# A minibinder on the strand edge of a CBS domain protein

The binder covered an exposed β-strand, a neighbouring helix and nearby loops of a CBS domain-containing protein from Cystobacterineae. Every structure and outcome described here was computed, and no binding was measured.

Target sequence: MSLARFCRKTVAVIQPSQSVAEAAQALRDHHVGALVVVQEALRPVGMLTDRDIVTRVVAERKDPGALTVGEVMSPEPTTAHVDDSLDRTLFTLREQGVRRLPIVDEQGRVVGLVSLDDVLVLLSGELGQTAAAVRENQGP

Starting binder, 63 residues: GPRQFRIEIWPAEDEDGRPVFEAAILEHNPRTRSDLYVSENGILVAKTRAEVEAIARAKIAHL

A model of the two together, with the target as the first chain:
């Protein structure tokens, strides 16, 4: 099963120089849990999640208007390639302890995003189809 | 609200190592200064900055 067929092709992006307050607004307004932090040519340099803001900024009583995305983000994220298998991608998510991976092309540009939630939704649908096929083939 | 777009243009090289310009079309949120990148719009390529910008603007007109 190819990652290219199932990844999110719309990615919320932000630059490292922007404030954490702007990032929080972007997360809210785009209805996403993570931003891919990019520099020129859509090159991923970090990830910033709503949980990162809660734990690294709010819990630390820091001013999100005074902090940059670059100061708070998880730098140099593990990425997946658009041609990677779903199974390899799932293994990477588990091994790295992350819920999301930016997806890149051969030039290292962001082309998508895959989340554990999206994978679980996909697998739940396939399991339902498999269960229906099993029921149909059992017969009386 | 009305959709806004930002064109990001950068120097690059073609398959033969010759200089080109590439561009991405980003849907821009002016309130948060954040962008949505839709990879299905693709990376645009031309030999000059002006040409790649014109291609991007033409594509935006159909979005």
């Amino acid at each position: 099963m190819s990652l290219a067929r199932f990844c999110r092709k719309t990615v919320a992006v932000i630059q490292p120089s922007q404030s954490v307050a702007e990032a929080a607004q972007a997360l809210r307004d785009h209805h996403v849990g993570a931003l891919v932090v990019v520099q020129e040519a859509l090159r991923p340099v970090g990830m910033l999640t709503d949980r990162d803001i809660v734990t690294r900024v709010v819990a630390e009583r820091k001013d999100p208007g005074a902090l940059t995305v670059g100061e708070v983000m998880s730098p140099e994220p593990t990425t997946a390639h658009v041609d990677d298998s779903l199974d390899r991608t799932l293994f990477t998510l588990r091994e790295q302890g992350v819920r999301r991976l930016p997806i890149v092309d051969e030039q290292g540009r962001v082309v998508g995003l895959v989340s554990l939630d999206d994978v679980l939704v996909l697998l739940s649908g396939e399991l339902g189809q498999t269960a229906a096929a099993v029921r149909e083939n059992q017969g009386p | 609200g009305p959709r806004q777009f930002r064109i990001e243009i950068w120097p690059a090289e073609d398959e033969d190592g010759r200089p080109v310009f590439e561009a991405a079309i980003l849907e821009h949120n002016p309130r948060t200064r954040s962008d949505l990148y839709v990879s299905e719009n693709g990376i645009l390529v031309a030999k000059t900055r002006a040409e790649v910008e014109a291609i991007a603007r033409a594509k935006i007109a159909h979005l």

The binder's third strand ran alongside the target's strand, with Asp35, Tyr37 and the following loop residue Ser39 pairing backbone to backbone with target Val13, Val11 and Lys9, respectively. Each round mutated the current lead and was compared with it.

## The third strand and its flanking loops

Round 1 combined R6I and S34T, and predicted affinity was lower. Binder Arg6, in the first strand, had no persistent target contact, whereas Ser34, in the third, hydrogen-bonded to target His30. The mutant could not be placed reliably on the target. Threonine's extra methyl group may have crowded the site, although R6I could also have contributed.

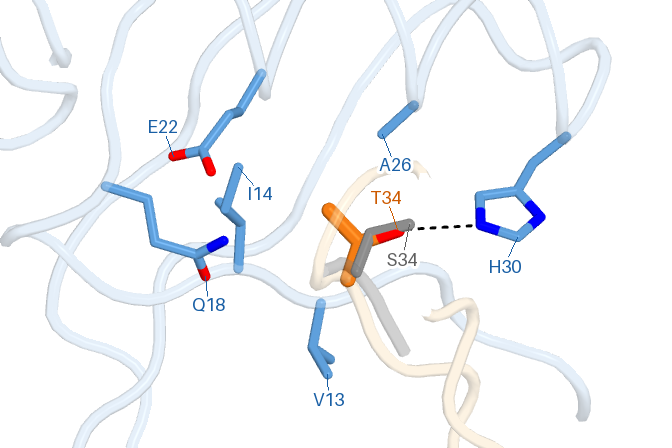
S34T near target Ala26 and His30, with the old side chain gray, the new one orange and target residues blue. Dashes in these pictures mark polar contacts in a single prediction; the description keeps to bonds found in a majority of the models.

The loop mutations R31G and S39Q, in round 2, ranked lower. Binder Arg31 had formed a salt bridge with target Asp29, close to the like-charged Arg28. Ser39 had hydrogen-bonded to the backbone of target Lys9 and Val111 and rested against Val111. No dependable complex emerged, perhaps because glutamine was too long for serine's niche.

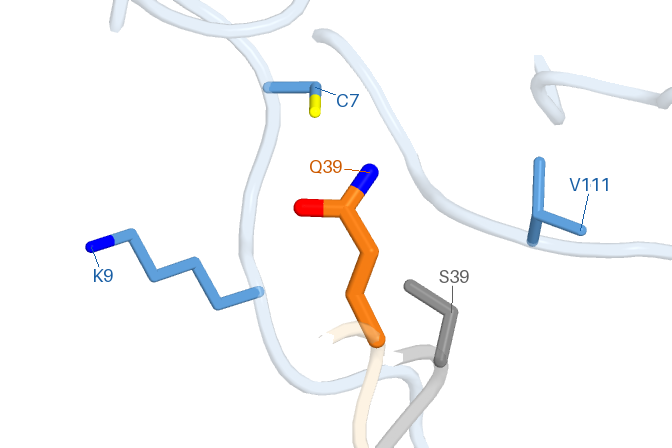
S39Q beside target Lys9 and Val111.

In round 3, V38Q and N41Q came out ahead in the prediction and became the current lead. Binder Gln38 lay against target Thr10, as valine had, and loop position 41 made no lasting contact with either side chain. The contacts left the gain unexplained.

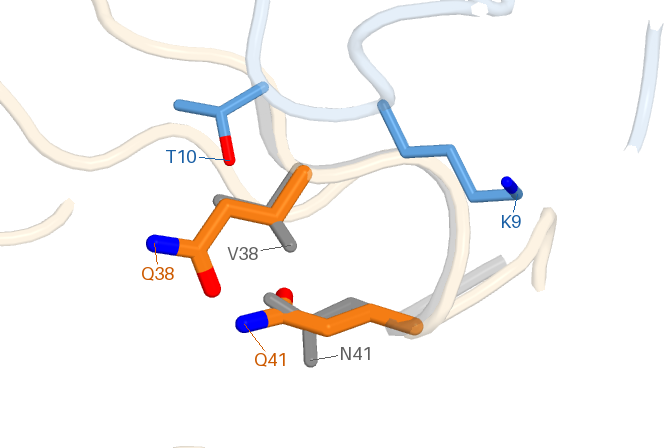
V38Q and N41Q, with target Lys9 and Thr10.

Round 4 paired R31M with Q38R and left the ranking about level, so the current lead stood. Binder Met31 gave up the salt bridge and only brushed target Gln25, while Arg38 still leaned on Thr10. Losing both an attraction and a nearby repulsion at position 31 may have evened out.

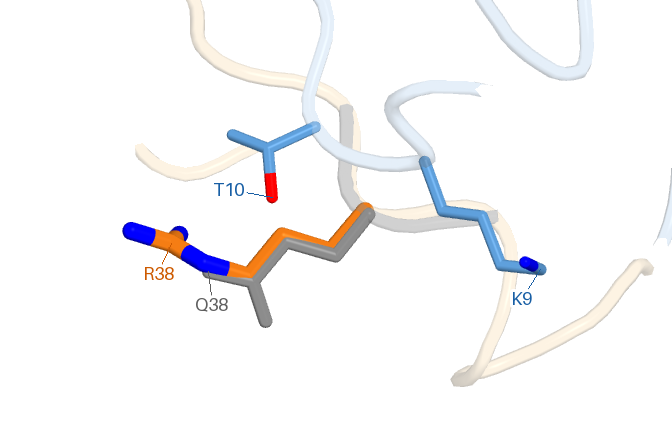
Q38R beside target Lys9 and Thr10.

## Contacts across the binder's sheet

A12G and L26D, in round 5, were predicted to be severely damaging. Binder Ala12, in the first strand, had no regular target contact, and Leu26, in the second, only grazed target Leu42. No convincing binding mode remained. Flexible glycine and charged aspartate both suit strands poorly and may have weakened the binder's own sheet.

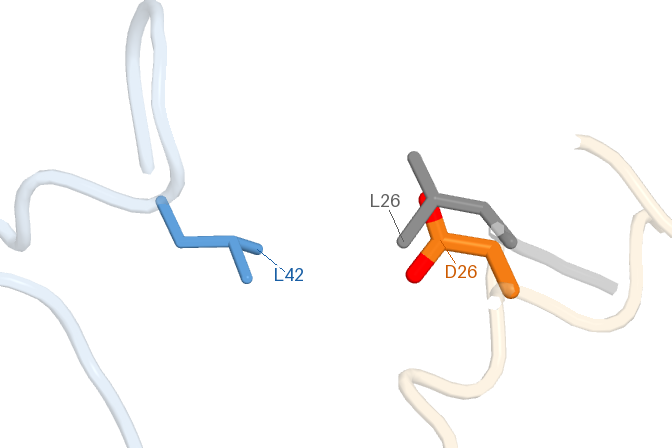
L26D near target Leu42.

Round 6 introduced E22S and N29S into the second strand, and predicted affinity was much lower. Binder Glu22 lost its salt bridge to target Arg109. Asn29 had lightly touched target Asp29 and His30, and serine retained only the touch on His30. The missing charge pair was the likelier cause.

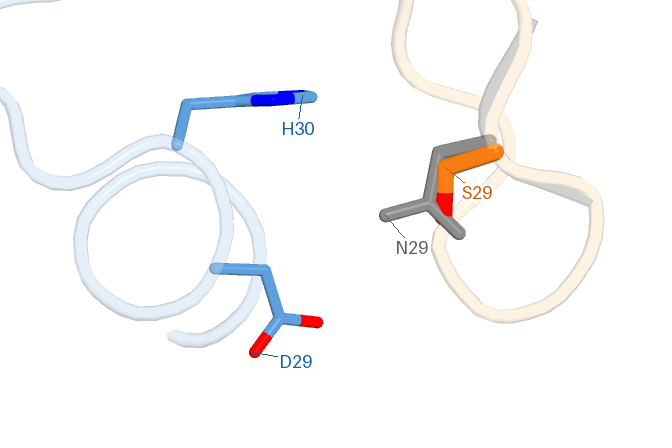
N29S near target Asp29 and His30.

The round 7 pair, E8Q and R33W, ranked far lower. Binder Glu8 had hydrogen-bonded to the backbone of target Ala41. Arg33 had made a backbone hydrogen bond to target Gln18 and a salt bridge with target Glu22, which tryptophan could not reproduce. The mutant's placement was too uncertain to assign contacts.

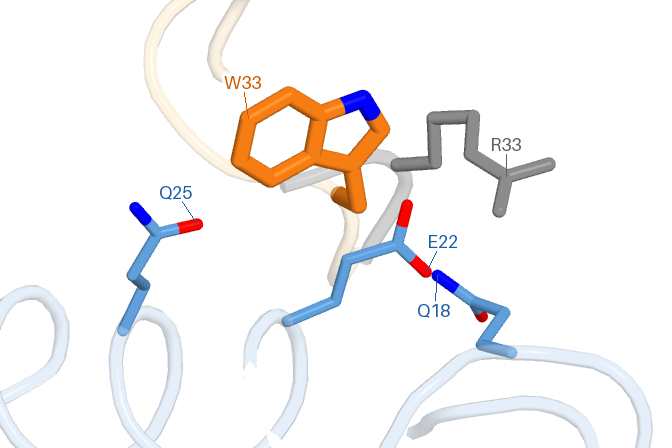
R33W among target Gln18, Glu22 and Gln25.

In round 8, L26I and S39A were predicted to diminish binding sharply. Again no reliable complex formed. Isoleucine kept binder position 26, near target Leu42, hydrophobic, but alanine removed the Ser39 hydroxyl, a likely hydrogen-bond partner for the target backbone around Lys9 and Val111.

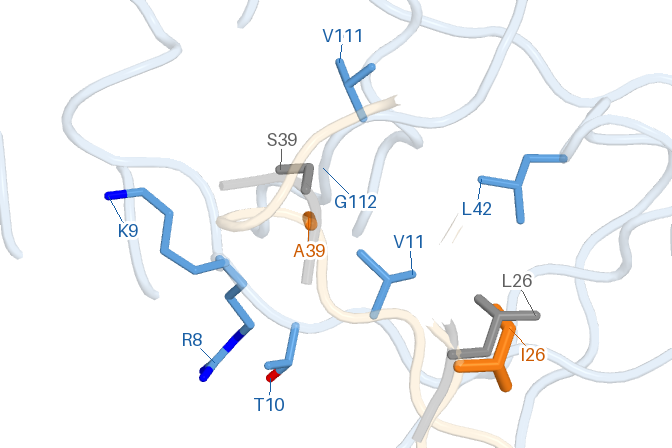
S39A and L26I, with target Lys9, Leu42 and Val111.

## The target's helix and the adjoining strand

Round 9 brought N29D and Q38N, which ranked higher and were carried forward. Binder Asp29 now sat near the target's own Asp29, a like-charge pairing that would normally be unfavorable. Asn38 merely skimmed target Lys9 and Thr10, where glutamine had pressed on Thr10. Neither change offered an evident reason for the improvement.

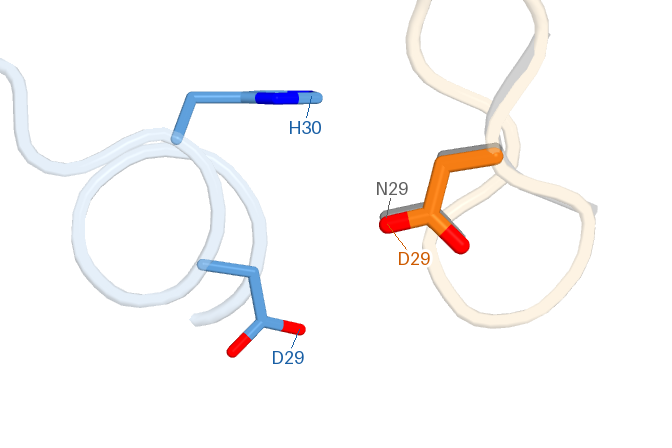
N29D near target Asp29 and His30.

With S34G and L36R, round 10 fell far behind in the prediction. Binder Gly34 lost the hydrogen bond to target His30, leaving only glancing contacts. Leu36 had covered target Thr10, Ala12 and His30, but arginine missed Ala12 and put a charge on a patch probably better suited to leucine. Binder Thr32 also lost a backbone hydrogen bond to target Gln18, although Ala24 gained contact with Leu42.

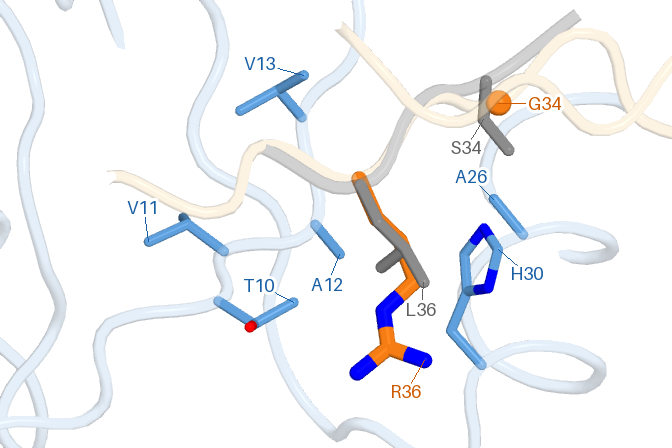
L36R and S34G, with target Thr10, Ala12, Ala26 and His30.

For S34H and I43V, in round 11, predicted affinity was also far lower. Binder His34 still hydrogen-bonded to target His30 and now packed against it and Ala26. Loop residue Val43 kept isoleucine's contact with target Arg109, and binder Ala24 met Leu42. The contacts did not account for the loss, though the imidazole ring may have been a tight fit.

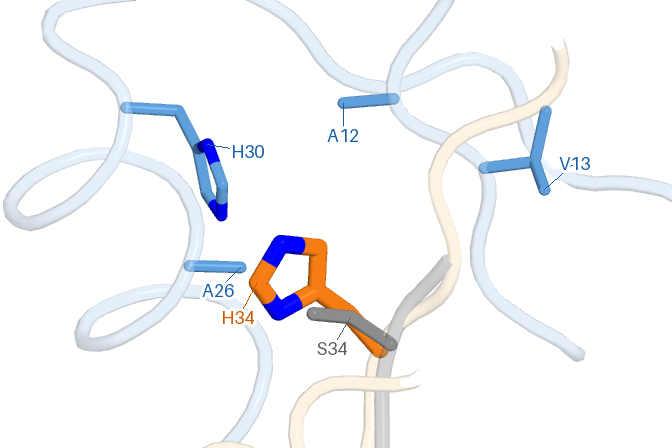
S34H beside target Ala26 and His30.

T32S, alone in round 12, was predicted to boost binding and entered the current lead. In the loop facing the helix, binder Ser32 preserved threonine's backbone hydrogen bond to target Gln18 and its packing against Gln25 and Ala26. Binder Ala24 also settled against target Leu42. Removing a methyl group may have let the loop sit more comfortably.

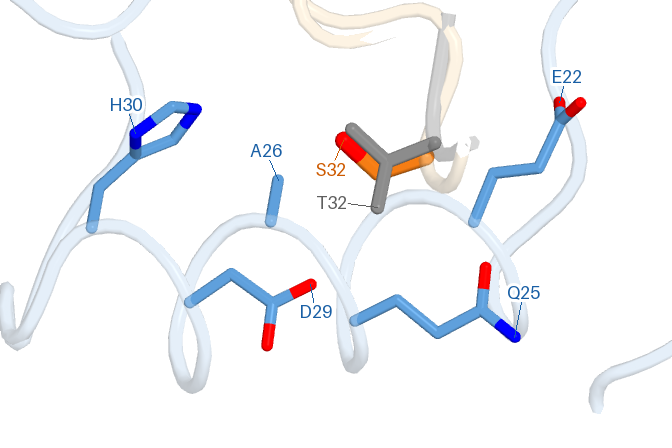
T32S against target Gln25 and Ala26.

Round 13 tested R31K, which was predicted to be tolerated, with no real change in rank, and was not kept. Binder Lys31 lost the salt bridge to target Asp29 and just reached Gln25, while Ala24 slipped off Leu42. As in round 4, that bridge appeared dispensable.

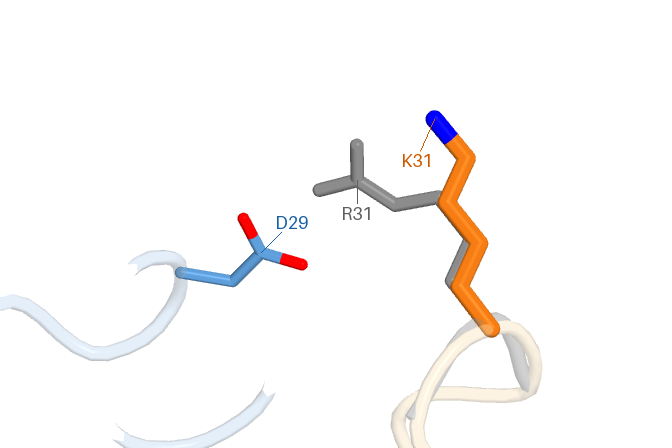
R31K near target Asp29.

In round 14, S32E and S39A ranked much lower. The modelled complex became unreliable. Glutamate brought bulk and charge to where binder Ser32 had met target Gln25 and Ala26, but alanine again removed the Ser39 hydroxyl, so the two effects could not be separated.

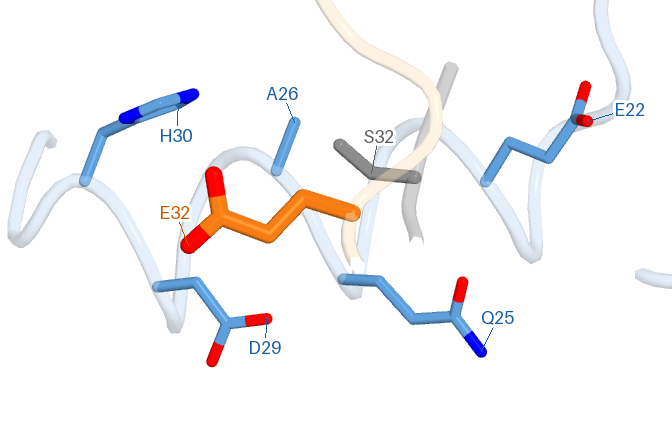
S32E near target Glu22, Gln25, Ala26 and Asp29.

## Around the target's Leu42 loop

Y37L and N38L, in round 15, came out behind in the prediction. Binder Leu37 kept tyrosine's backbone pairing with target Val11 and contact with Leu42, and added packing on Val11 and Val110. Leu38, like asparagine, scarcely met target Lys9 and Thr10. Binder Trp10 gained contacts with target Leu42 and Arg109, and Glu40 paired with the Lys9 backbone. However, Ser39 lost a hydrogen bond to that backbone and its packing on Val111, which may have outweighed the additions.

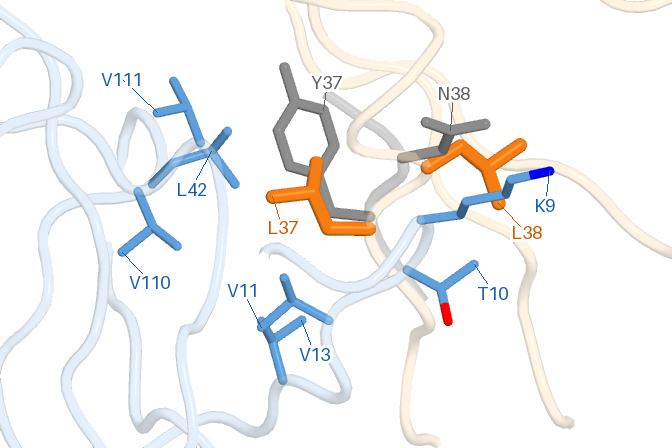
Y37L and N38L, with target Thr10, Val11, Leu42 and Val110.

Round 16 joined E8W with L26I and was predicted to be strongly damaging. Binder Trp8 traded the hydrogen bond to target Ala41 for packing on target Val38 and Leu42, which Ile26 still only grazed. Binder Ser34 gained contact with target Ala26, but Ser32 lost both that contact and its bond to Gln18, suggesting a shifted binder. Because L26I allowed a complex here, S39A was the likelier cause of the lost placement in round 8.

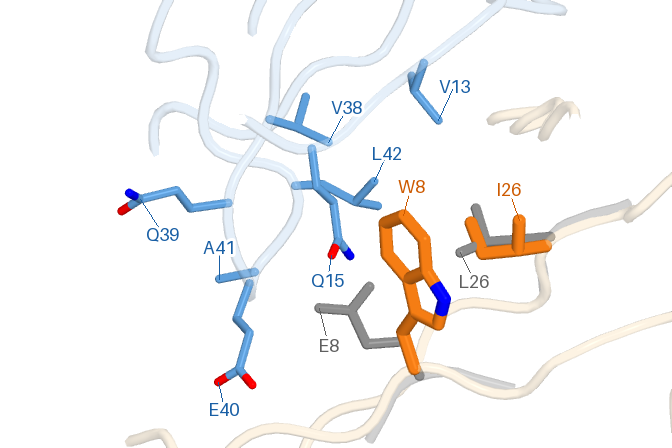
E8W and L26I, with target Val38, Ala41 and Leu42.

## What this surface wants from a binder

The best design, from round 12, carried N29D, T32S, V38N and N41Q. It ranked far higher than the start, with a confidently predicted interface.

Final binder: GPRQFRIEIWPAEDEDGRPVFEAAILEHDPRSRSDLYNSEQGILVAKTRAEVEAIARAKIAHL

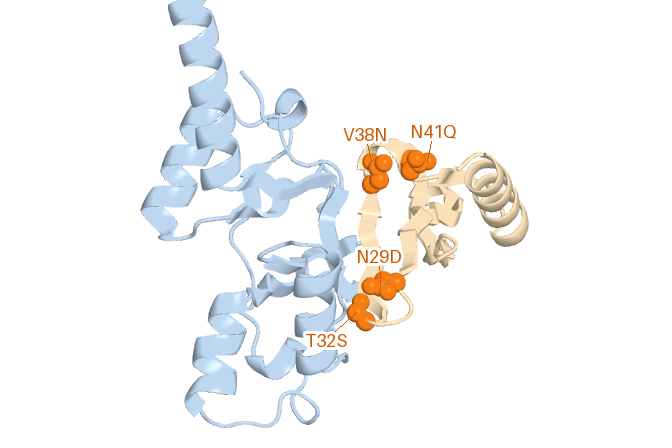
The final complex, with the target pale blue, the binder pale orange and the mutated side chains as orange spheres.

The predictions favored a strand that paired with the target through binder positions 35, 37 and 39, with small hydroxyl side chains at the close approaches: Ser32 against the helix, Ser34 at target His30, and Ser39 at target Lys9 and Val111. Only the preference at position 32 was isolated by a single mutation.

They also favored keeping binder Leu36 over target Ala12, Tyr37 against target Leu42, and three polar anchors: Glu8 at the backbone of target Ala41, Glu22 at target Arg109, and Arg33 at target Glu22. Binder position 31 accepted methionine or lysine, and position 38 accommodated several polar residues.

The changes to avoid, judging from paired mutations, were replacing Ser34 or Ser39, neutralizing those anchors, and putting glycine or charge in place of the sheet's nonpolar residues. Extra hydrophobic packing around target Leu42 did not raise predicted affinity when existing hydrogen bonds were lost with it.